User: What is the target, and where does the binder sit?

Expert: The target is a HepT-like ribonuclease domain-containing protein from an unclassified Prevotella. The site is a mostly helical patch near the C-terminal end of the sequence used. All structures and outcomes here come from a structural model, so they are plausible but untested predictions.

User: The target sequence is: MREHSRDHGRLEDILKYAKNVEQIVNGITYEQFVDDIRIYYSVMKNIEVIGEAANMLTRHFRETHTELPWRLIVSMRNVLVHGYAQVSDADLWQTATNDILPLREQVQRYLSDIDWEQWAQGENPYTEIDNAVYKQAIESARRMKAKGYAVEDIVEITGLTNEEIERL

The starting design, an 88-residue minibinder, is: RPPSAMEALIYLLREAEPDLSEEAFAEAFDLIAEYVVAARQFKRETGVDPSVWSVDDFRRFGESQGLPPLSDRQLEVLREFMAELARR

Structure prediction before any mutation:
């Protein structure tokens, strides 16, 4: 199976889980959301799996479809796993009620507008191994930048561009 | 296609330390990178080329820079990686 061919299914998953969030929060209040553990956990889990599906998109897809903030969307996977980031009840509610709708709309446009047969057959300038190395390079560069290393040394070690490093 | 510098370092460290957890691997990777940065700065300041240094040279260098010690396996990874960077 070609790596590009997985992108279609990942977007279908994102659409499905975004629709679930919209359905769950429709017609409820913030107080109902906070007070019902079943609602709260269902919303949290759907947001987490949206982040996971976005993480599984190819680097090529994410770099060529910048209408969505993929870095932010991928970070949504950290809601329940490892306690990686503390998520306030209000932030989760804001994500569910304000941020999911535009995400769903743009994902629907991608699903409608992209010729998925052509996308699956197209050249992928990155392999699955390259995507994993790229993710590690970004994480390593962020740590190196925090330590104040010269950008030229970060470029040499990670293979990232100056612009990529400066945006971290 | 030929591996990037990053791919080469990941490969060398995995081969030398196959049993490290993800966290321990990241810590070892970061420390090796710190040695690389320090050695590259030393070259810029002095003109001395660390790409031909031995494991013992890197050990003494790390001590002189106040860096945490690398294991013998990790020093060999550092030596090989520095030589690899020079070939690029």
């Amino acid at each position: 199976m070609r790596e590009h061919s997985r992108d279609h299914g990942r977007l279908e998953d994102i659409l499905k889980y975004a629709k679930n969030v919209e359905q769950i929060v429709n017609g409820i209040t913030y107080e109902q959301f906070v007070d019902d553990i079943r609602i709260y956990y269902s919303v949290m889990k759907n947001i987490e799996v949206i982040g996971e599906a976005a993480n599984m998109l190819t680097r090529h897809f994410r770099e060529t479809h910048t209408e969505l903030p993929w870095r932010l969307i991928v970070s949504m996977r950290n809601v329940l796993v490892h306690g990686y980031a503390q998520v306030s009840d209000a932030d989760l509610w804001q994500t569910a009620t304000n941020d999911i709708l535009p995400l769903r709309e743009q994902v629907q446009r991608y699903l409608s507008d992209i010729d998925w047969e052509q996308w699956a057959q197209g050249e992928n300038p990155y392999t699955e191994i390259d995507n994993a190395v790229y993710k590690q390079a970004i994480e390593s560069a962020r740590r190196m930048k925090a330590k104040g290393y010269a950008v030229e040394d970060i470029v040499e070690i990670t293979g990232l561009t100056n612009e990529e490093i400066e945006r971290l | 296609r030929p591996p990037s510098a990053m791919e080469a370092l990941i490969y060398l460290l995995r081969e030398a330390e196959p049993d490290l957890s993800e966290e321990a691997f990241a810590e070892a990777f970061d420390l090796i990178a710190e040695y690389v940065v320090a050695a590259r700065q030393f070259k810029r300041e002095t003109g001395v080329d660390p790409s031909v240094w031995s494991v013992d040279d890197f050990r003494r260098f790390g001590e002189s820079q106040g860096l945490p010690p690398l294991s013998d396996r990790q020093l060999e990874v550092l030596r090989e990686f520095m030589a690899e960077l020079a070939r690029r």

Edits are always in the binder, and the target residues we discuss are all numbered above 120. Each mutant is compared with its parent, the best design so far.

Binder R40, in helix 3, lies against target D153 and E156 and forms a salt bridge with D153. Rank R40P against the parent: which is predicted to bind more strongly?

Expert: The parent is predicted to bind more strongly. The mutant has no reliable placement on the target. Proline removes the positive charge facing an acidic patch and tends to disrupt helices, and either could explain the loss.

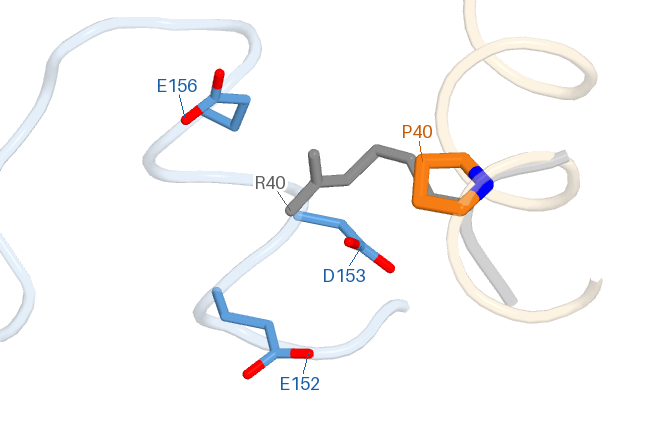
R40P is overlaid on the parent's pose near target E152, D153 and E156, with the old side chain gray, the new one orange and target residues blue. Throughout, dashed lines are the polar contacts of just the one model drawn; the discussion ignores those that don't recur across predictions.

User: Binder L85, in helix 5, rests against target E156. What is the verdict on L85E: tighter, looser or the same?

Expert: Looser, by prediction, and the model cannot settle on a binding mode. Glutamate would put a negative charge beside E156, so repulsion probably replaces a useful nonpolar contact.

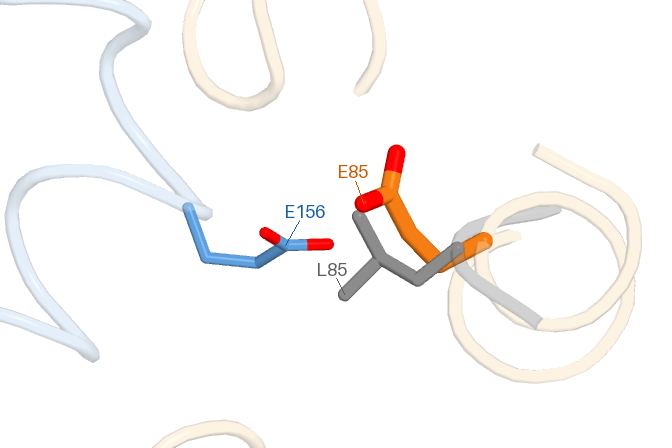
L85E is overlaid on the parent's pose beside target E156.

User: Binder M6, in helix 1, nestles among target V133, Q136, A137 and T158. E34 grazes target K147 and Y149, and L85 meets E156. Does M6L/E34D/L85F raise binding?

Expert: It doesn't; predicted binding falls and the placement becomes uncertain. These edits keep each residue's broad chemistry, so shape or reach may matter, but none can be blamed individually.

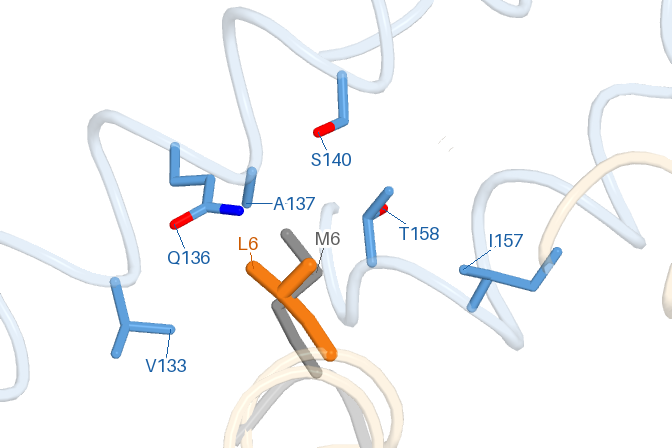
M6L is overlaid on the parent's pose among target V133, Q136, A137 and T158.

User: Binder R1 forms a salt bridge with target D130. In helix 3, D30 forms one with target R143, and A33 lightly touches target M144 and I157. How does R1K/D30E/A33K rank against the parent?

Expert: The parent comes out stronger in the prediction, and the mutant finds no dependable pose. A33K brings a long, charged side chain to a nonpolar spot, which could be costly, though the other edits may also disturb their salt bridges.

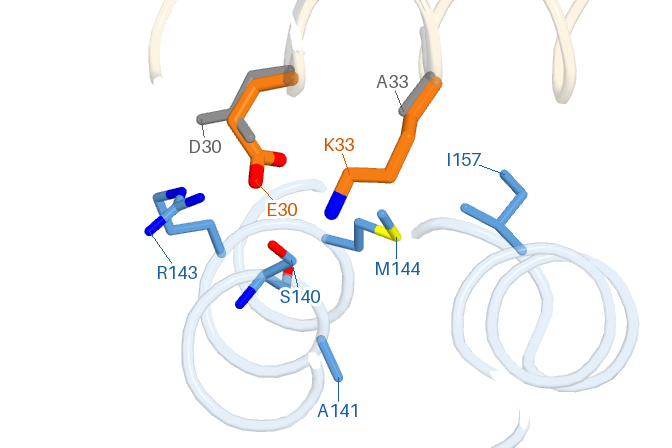
D30E and A33K are overlaid on the parent's pose near target S140, R143, M144 and I157.

User: Binder R87, in helix 5, has no lasting contact with the target. What is the verdict on R87A?

Expert: Expected binding is about the same. Alanine also stays clear of the target, so this side chain probably contributes little. The parent is kept.

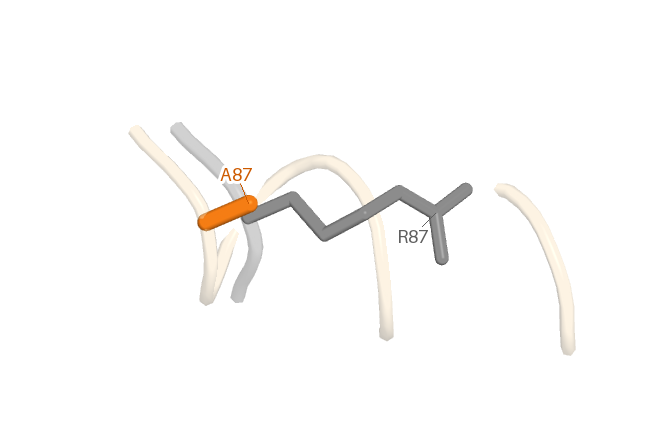
R87A is shown with no target residue near enough to draw.

User: Take E34R/R40H/L85V. Binder E34 brushes target K147 and Y149, R40 pairs with D153, and L85 leans on E156. Does this raise binding?

Expert: It doesn't; it lowers computed binding and leaves the pose in doubt. Histidine is shorter than arginine and mostly neutral, valine has less reach than leucine, and R34 would be near the positive K147. Any of these could contribute.

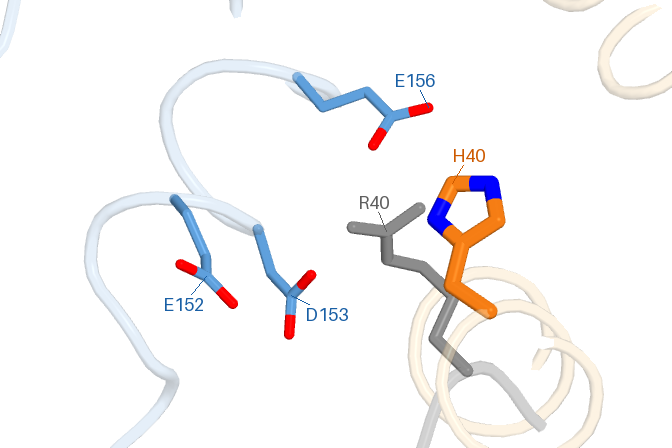
R40H is shown near target E152, D153 and E156.

User: Binder A26, in helix 3, just reaches target R143. Which ranks higher, A26D or the parent?

Expert: The mutant appears stronger in the model and becomes the parent. D26 only skims target Q136 and R143, while binder R40 gains a salt bridge with target E156. A negative charge near R143 is plausibly favorable, although D26 forms no salt bridge in this pose.

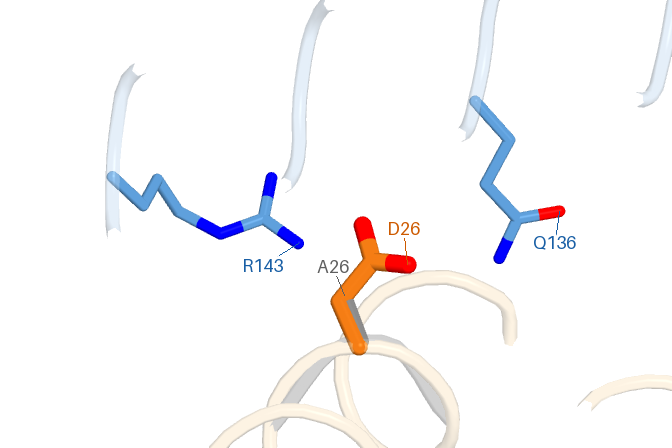
A26D is shown beside target Q136 and R143.

User: Binder M6 still sits among target V133, Q136, A137 and T158. Is M6R tighter, looser or the same?

Expert: Much looser, as predicted, with no trustworthy pose. Methionine fits a largely nonpolar surface, where arginine's charge would probably be partly buried without a close partner.

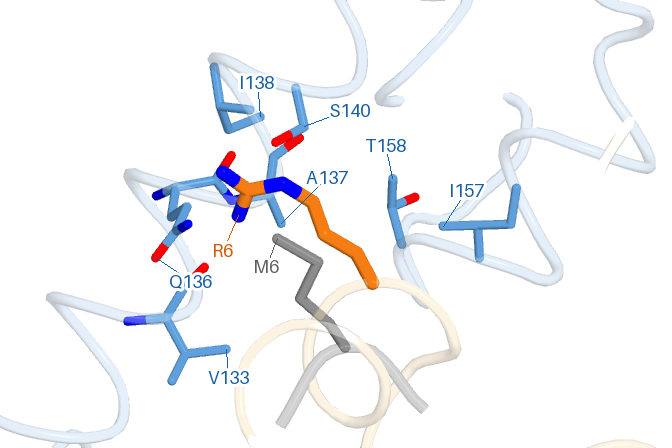
M6R is overlaid on the parent's pose among target V133, Q136, A137 and T158.

User: Binder P2, in helix 1, makes no consistent target contact. Does P2R raise binding?

Expert: It doesn't; predicted binding is flat, and the parent stays. R2 also remains off the interface. A hydrogen bond appears between binder D26 and target Q136, without a discernible benefit.

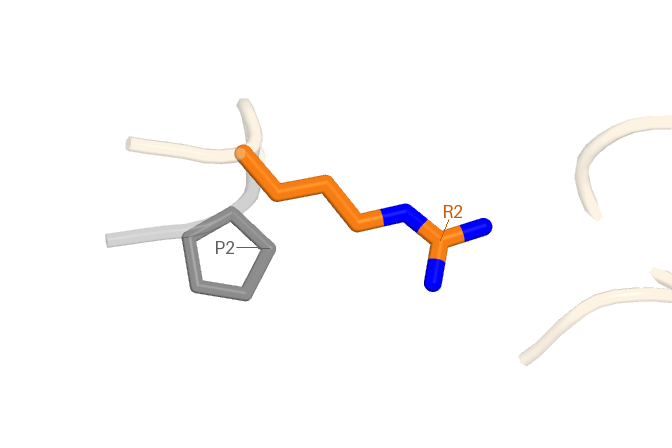
P2R is shown with no target residue close enough to include.

User: In this parent, binder E34 in helix 3 rests against target Y149. Rank E34R alone against the parent.

Expert: The parent is predicted to bind far more strongly, and the mutant cannot be placed with confidence. Target K147 is nearby, so reversing the charge probably introduces repulsion. This edit may also have contributed to the result for E34R/R40H/L85V.

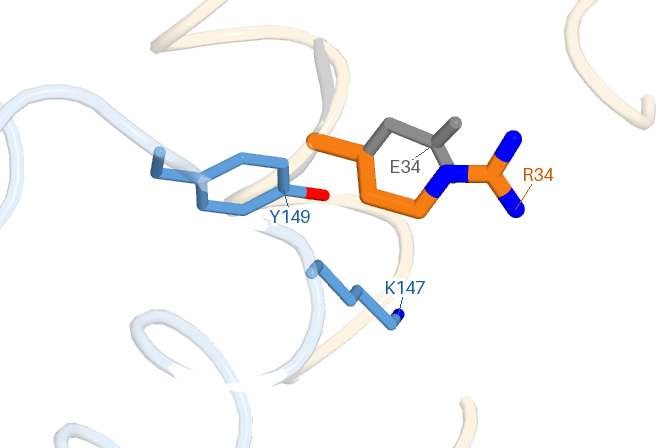
E34R is overlaid on the parent's pose near target K147 and Y149.

User: What is the verdict on M6H, which replaces the methionine touching target V133, Q136, A137 and T158?

Expert: Looser in the model, again without a settled pose, though the drop is smaller than for M6R. A rigid, polar ring probably fits this surface less well than flexible, nonpolar methionine.

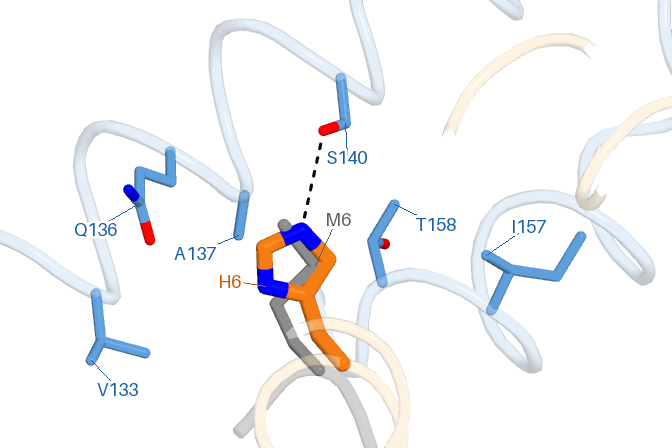
M6H is shown among target V133, Q136, A137 and T158.

User: Binder F25, in helix 3, grazes target Q136. F42 in the same helix and Q65 in helix 4 make no regular target contact. Does F25W/F42H/Q65R raise binding?

Expert: It does, by prediction, and all three edits carry into the new parent. W25 lies more fully against Q136, and binder D26 gains a salt bridge with target R143. H42 and R65 remain off the interface. The larger ring is a plausible contributor, but no mutant tests it alone.

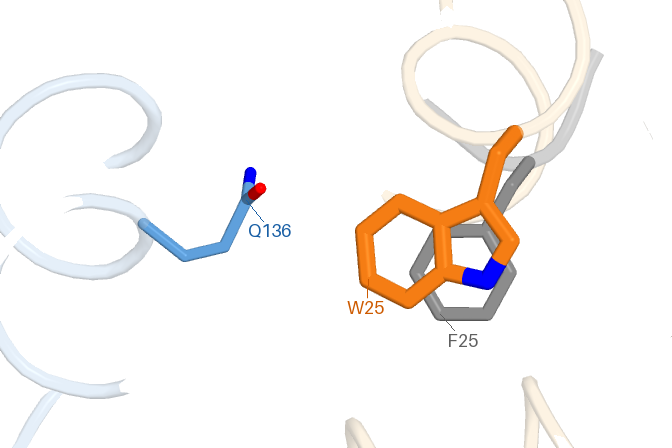
F25W is shown next to target Q136.

User: Binder D30 lies against target R143 and forms a salt bridge with it. How does D30N rank against the parent?

Expert: The parent is far stronger in the prediction. N30 still touches R143 and hydrogen bonds to target S140, but the salt bridge is gone. Binder D26 also loses its hold on R143, and F29 loses contact with S140. New salt bridges from binder E27 to R143 and from E34 to target K147 do not compensate. Since asparagine is about the size of aspartate, the charge probably helps hold helix 3 in position.

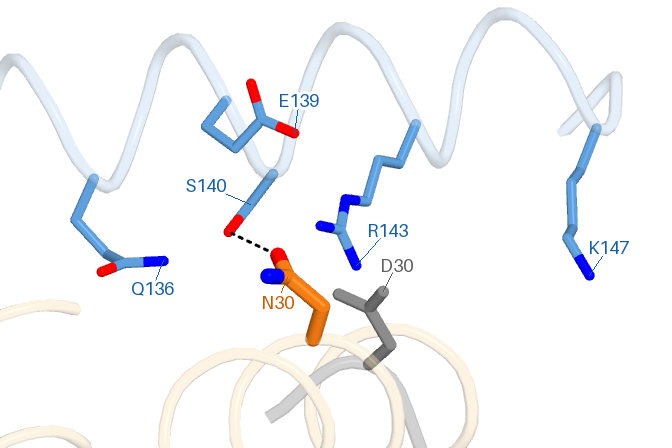
D30N is shown near target S140, R143 and K147.

User: Binder A5, in helix 1, makes glancing contact with target E156 and I157. What is the verdict on A5M?

Expert: Modelled binding is about the same, so the parent is retained. M5 touches those residues just as lightly, suggesting that the extra length finds little to grip. Binder R40 loses its salt bridge with E156 at no clear cost.

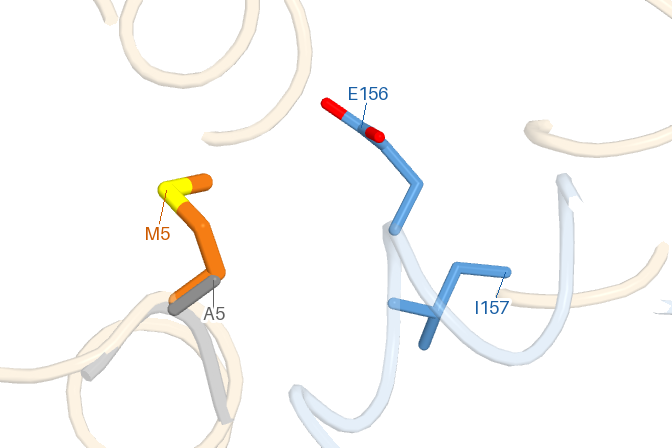
A5M is shown beside target E156 and I157.

User: Binder E7, in the loop after helix 1, touches target V133 and lies near the similarly charged D130. Does E7F raise binding?

Expert: It does, by a large predicted margin, and this mutant becomes the parent. The pose shifts, with F7 lying against target V133, Y134, A137 and G159. In binder helix 2, I10 gains contact with A137, and Y11 and R14 reach V133. Meanwhile R1 loses its salt bridge with D130, and M6 leaves V133 and A137. The gain probably combines relief from charge repulsion with an aromatic ring covering a nonpolar patch.

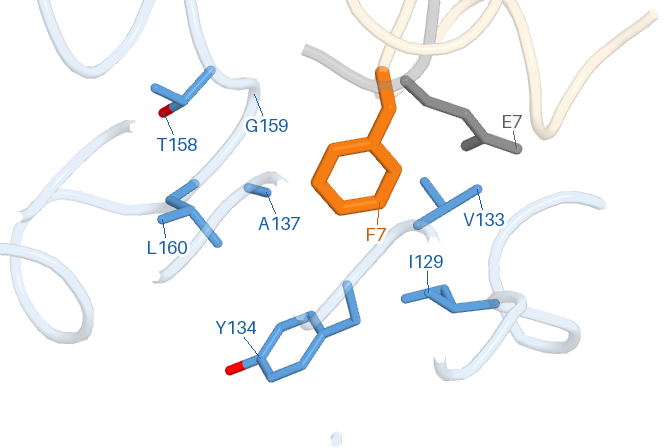
E7F is shown near target V133, Y134, A137 and G159, with the old binder overlaid on the new pose.

User: Binder W25 rests on target Q136, F29 in helix 3 on S140 and I157, and L85 on E156. Rank W25D/F29Y/L85N against the parent.

Expert: The parent is expected to bind far more strongly, and the mutant has no convincing pose. Each edit makes a contact residue more polar, and W25D also removes a large ring. Lost nonpolar contact is a likely cause, but the individual effects cannot be separated.

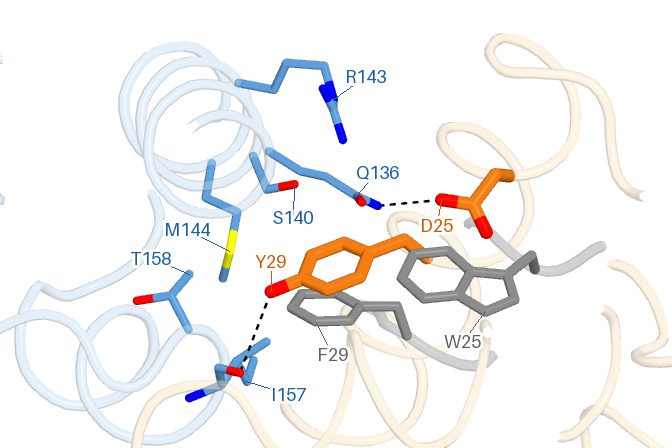
F29Y and W25D are shown near target Q136, S140 and I157.

User: Which design is best overall?

Expert: The E7F mutant, which carries E7F/F25W/A26D/F42H/Q65R relative to the start. It is predicted to bind far better than the starting design, with a confidently modelled interface.

Its sequence is: RPPSAMFALIYLLREAEPDLSEEAWDEAFDLIAEYVVAARQHKRETGVDPSVWSVDDFRRFGESRGLPPLSDRQLEVLREFMAELARR

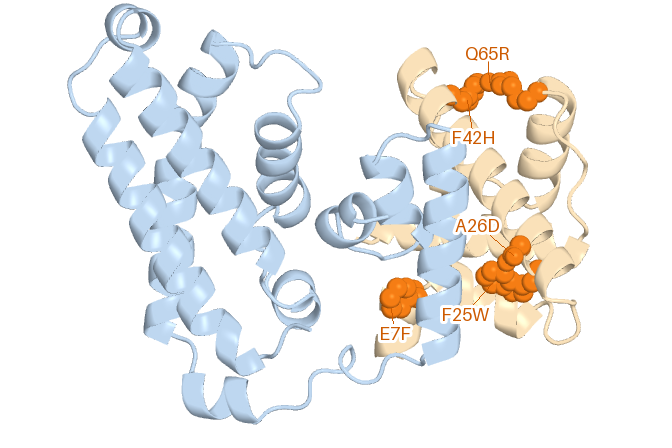
The whole final complex has the target in pale blue and the binder in pale orange, with side chains that differ from the start as orange spheres.

User: What does this target want from a binder?

Expert: The predictions favor a nonpolar contact surface supported by complementary charges. An aromatic residue at binder position 7, backed by I10, Y11 and R14, covers the patch around target V133 and A137. Along helix 3, W25 meets target Q136, while F29, A33, V36 and V37 cover the surface around target I157, M144 and Y149. F81 adds to the contact with I157.

The favored charges are aspartates at binder positions 26 and 30 facing target R143, and arginines at 40 and 88 facing target D153 and E156. Not all of these contacts are tested individually, and the clearest evidence is for F7 and D30.

The predictions argue against neutralizing D30, putting arginine at 34 or proline at 40, and placing an acid at 7 or 85. Methionine is preferred to arginine or histidine at 6, at least in the pose before E7F. The edits at binder positions 2, 5 and 87 make little predicted difference.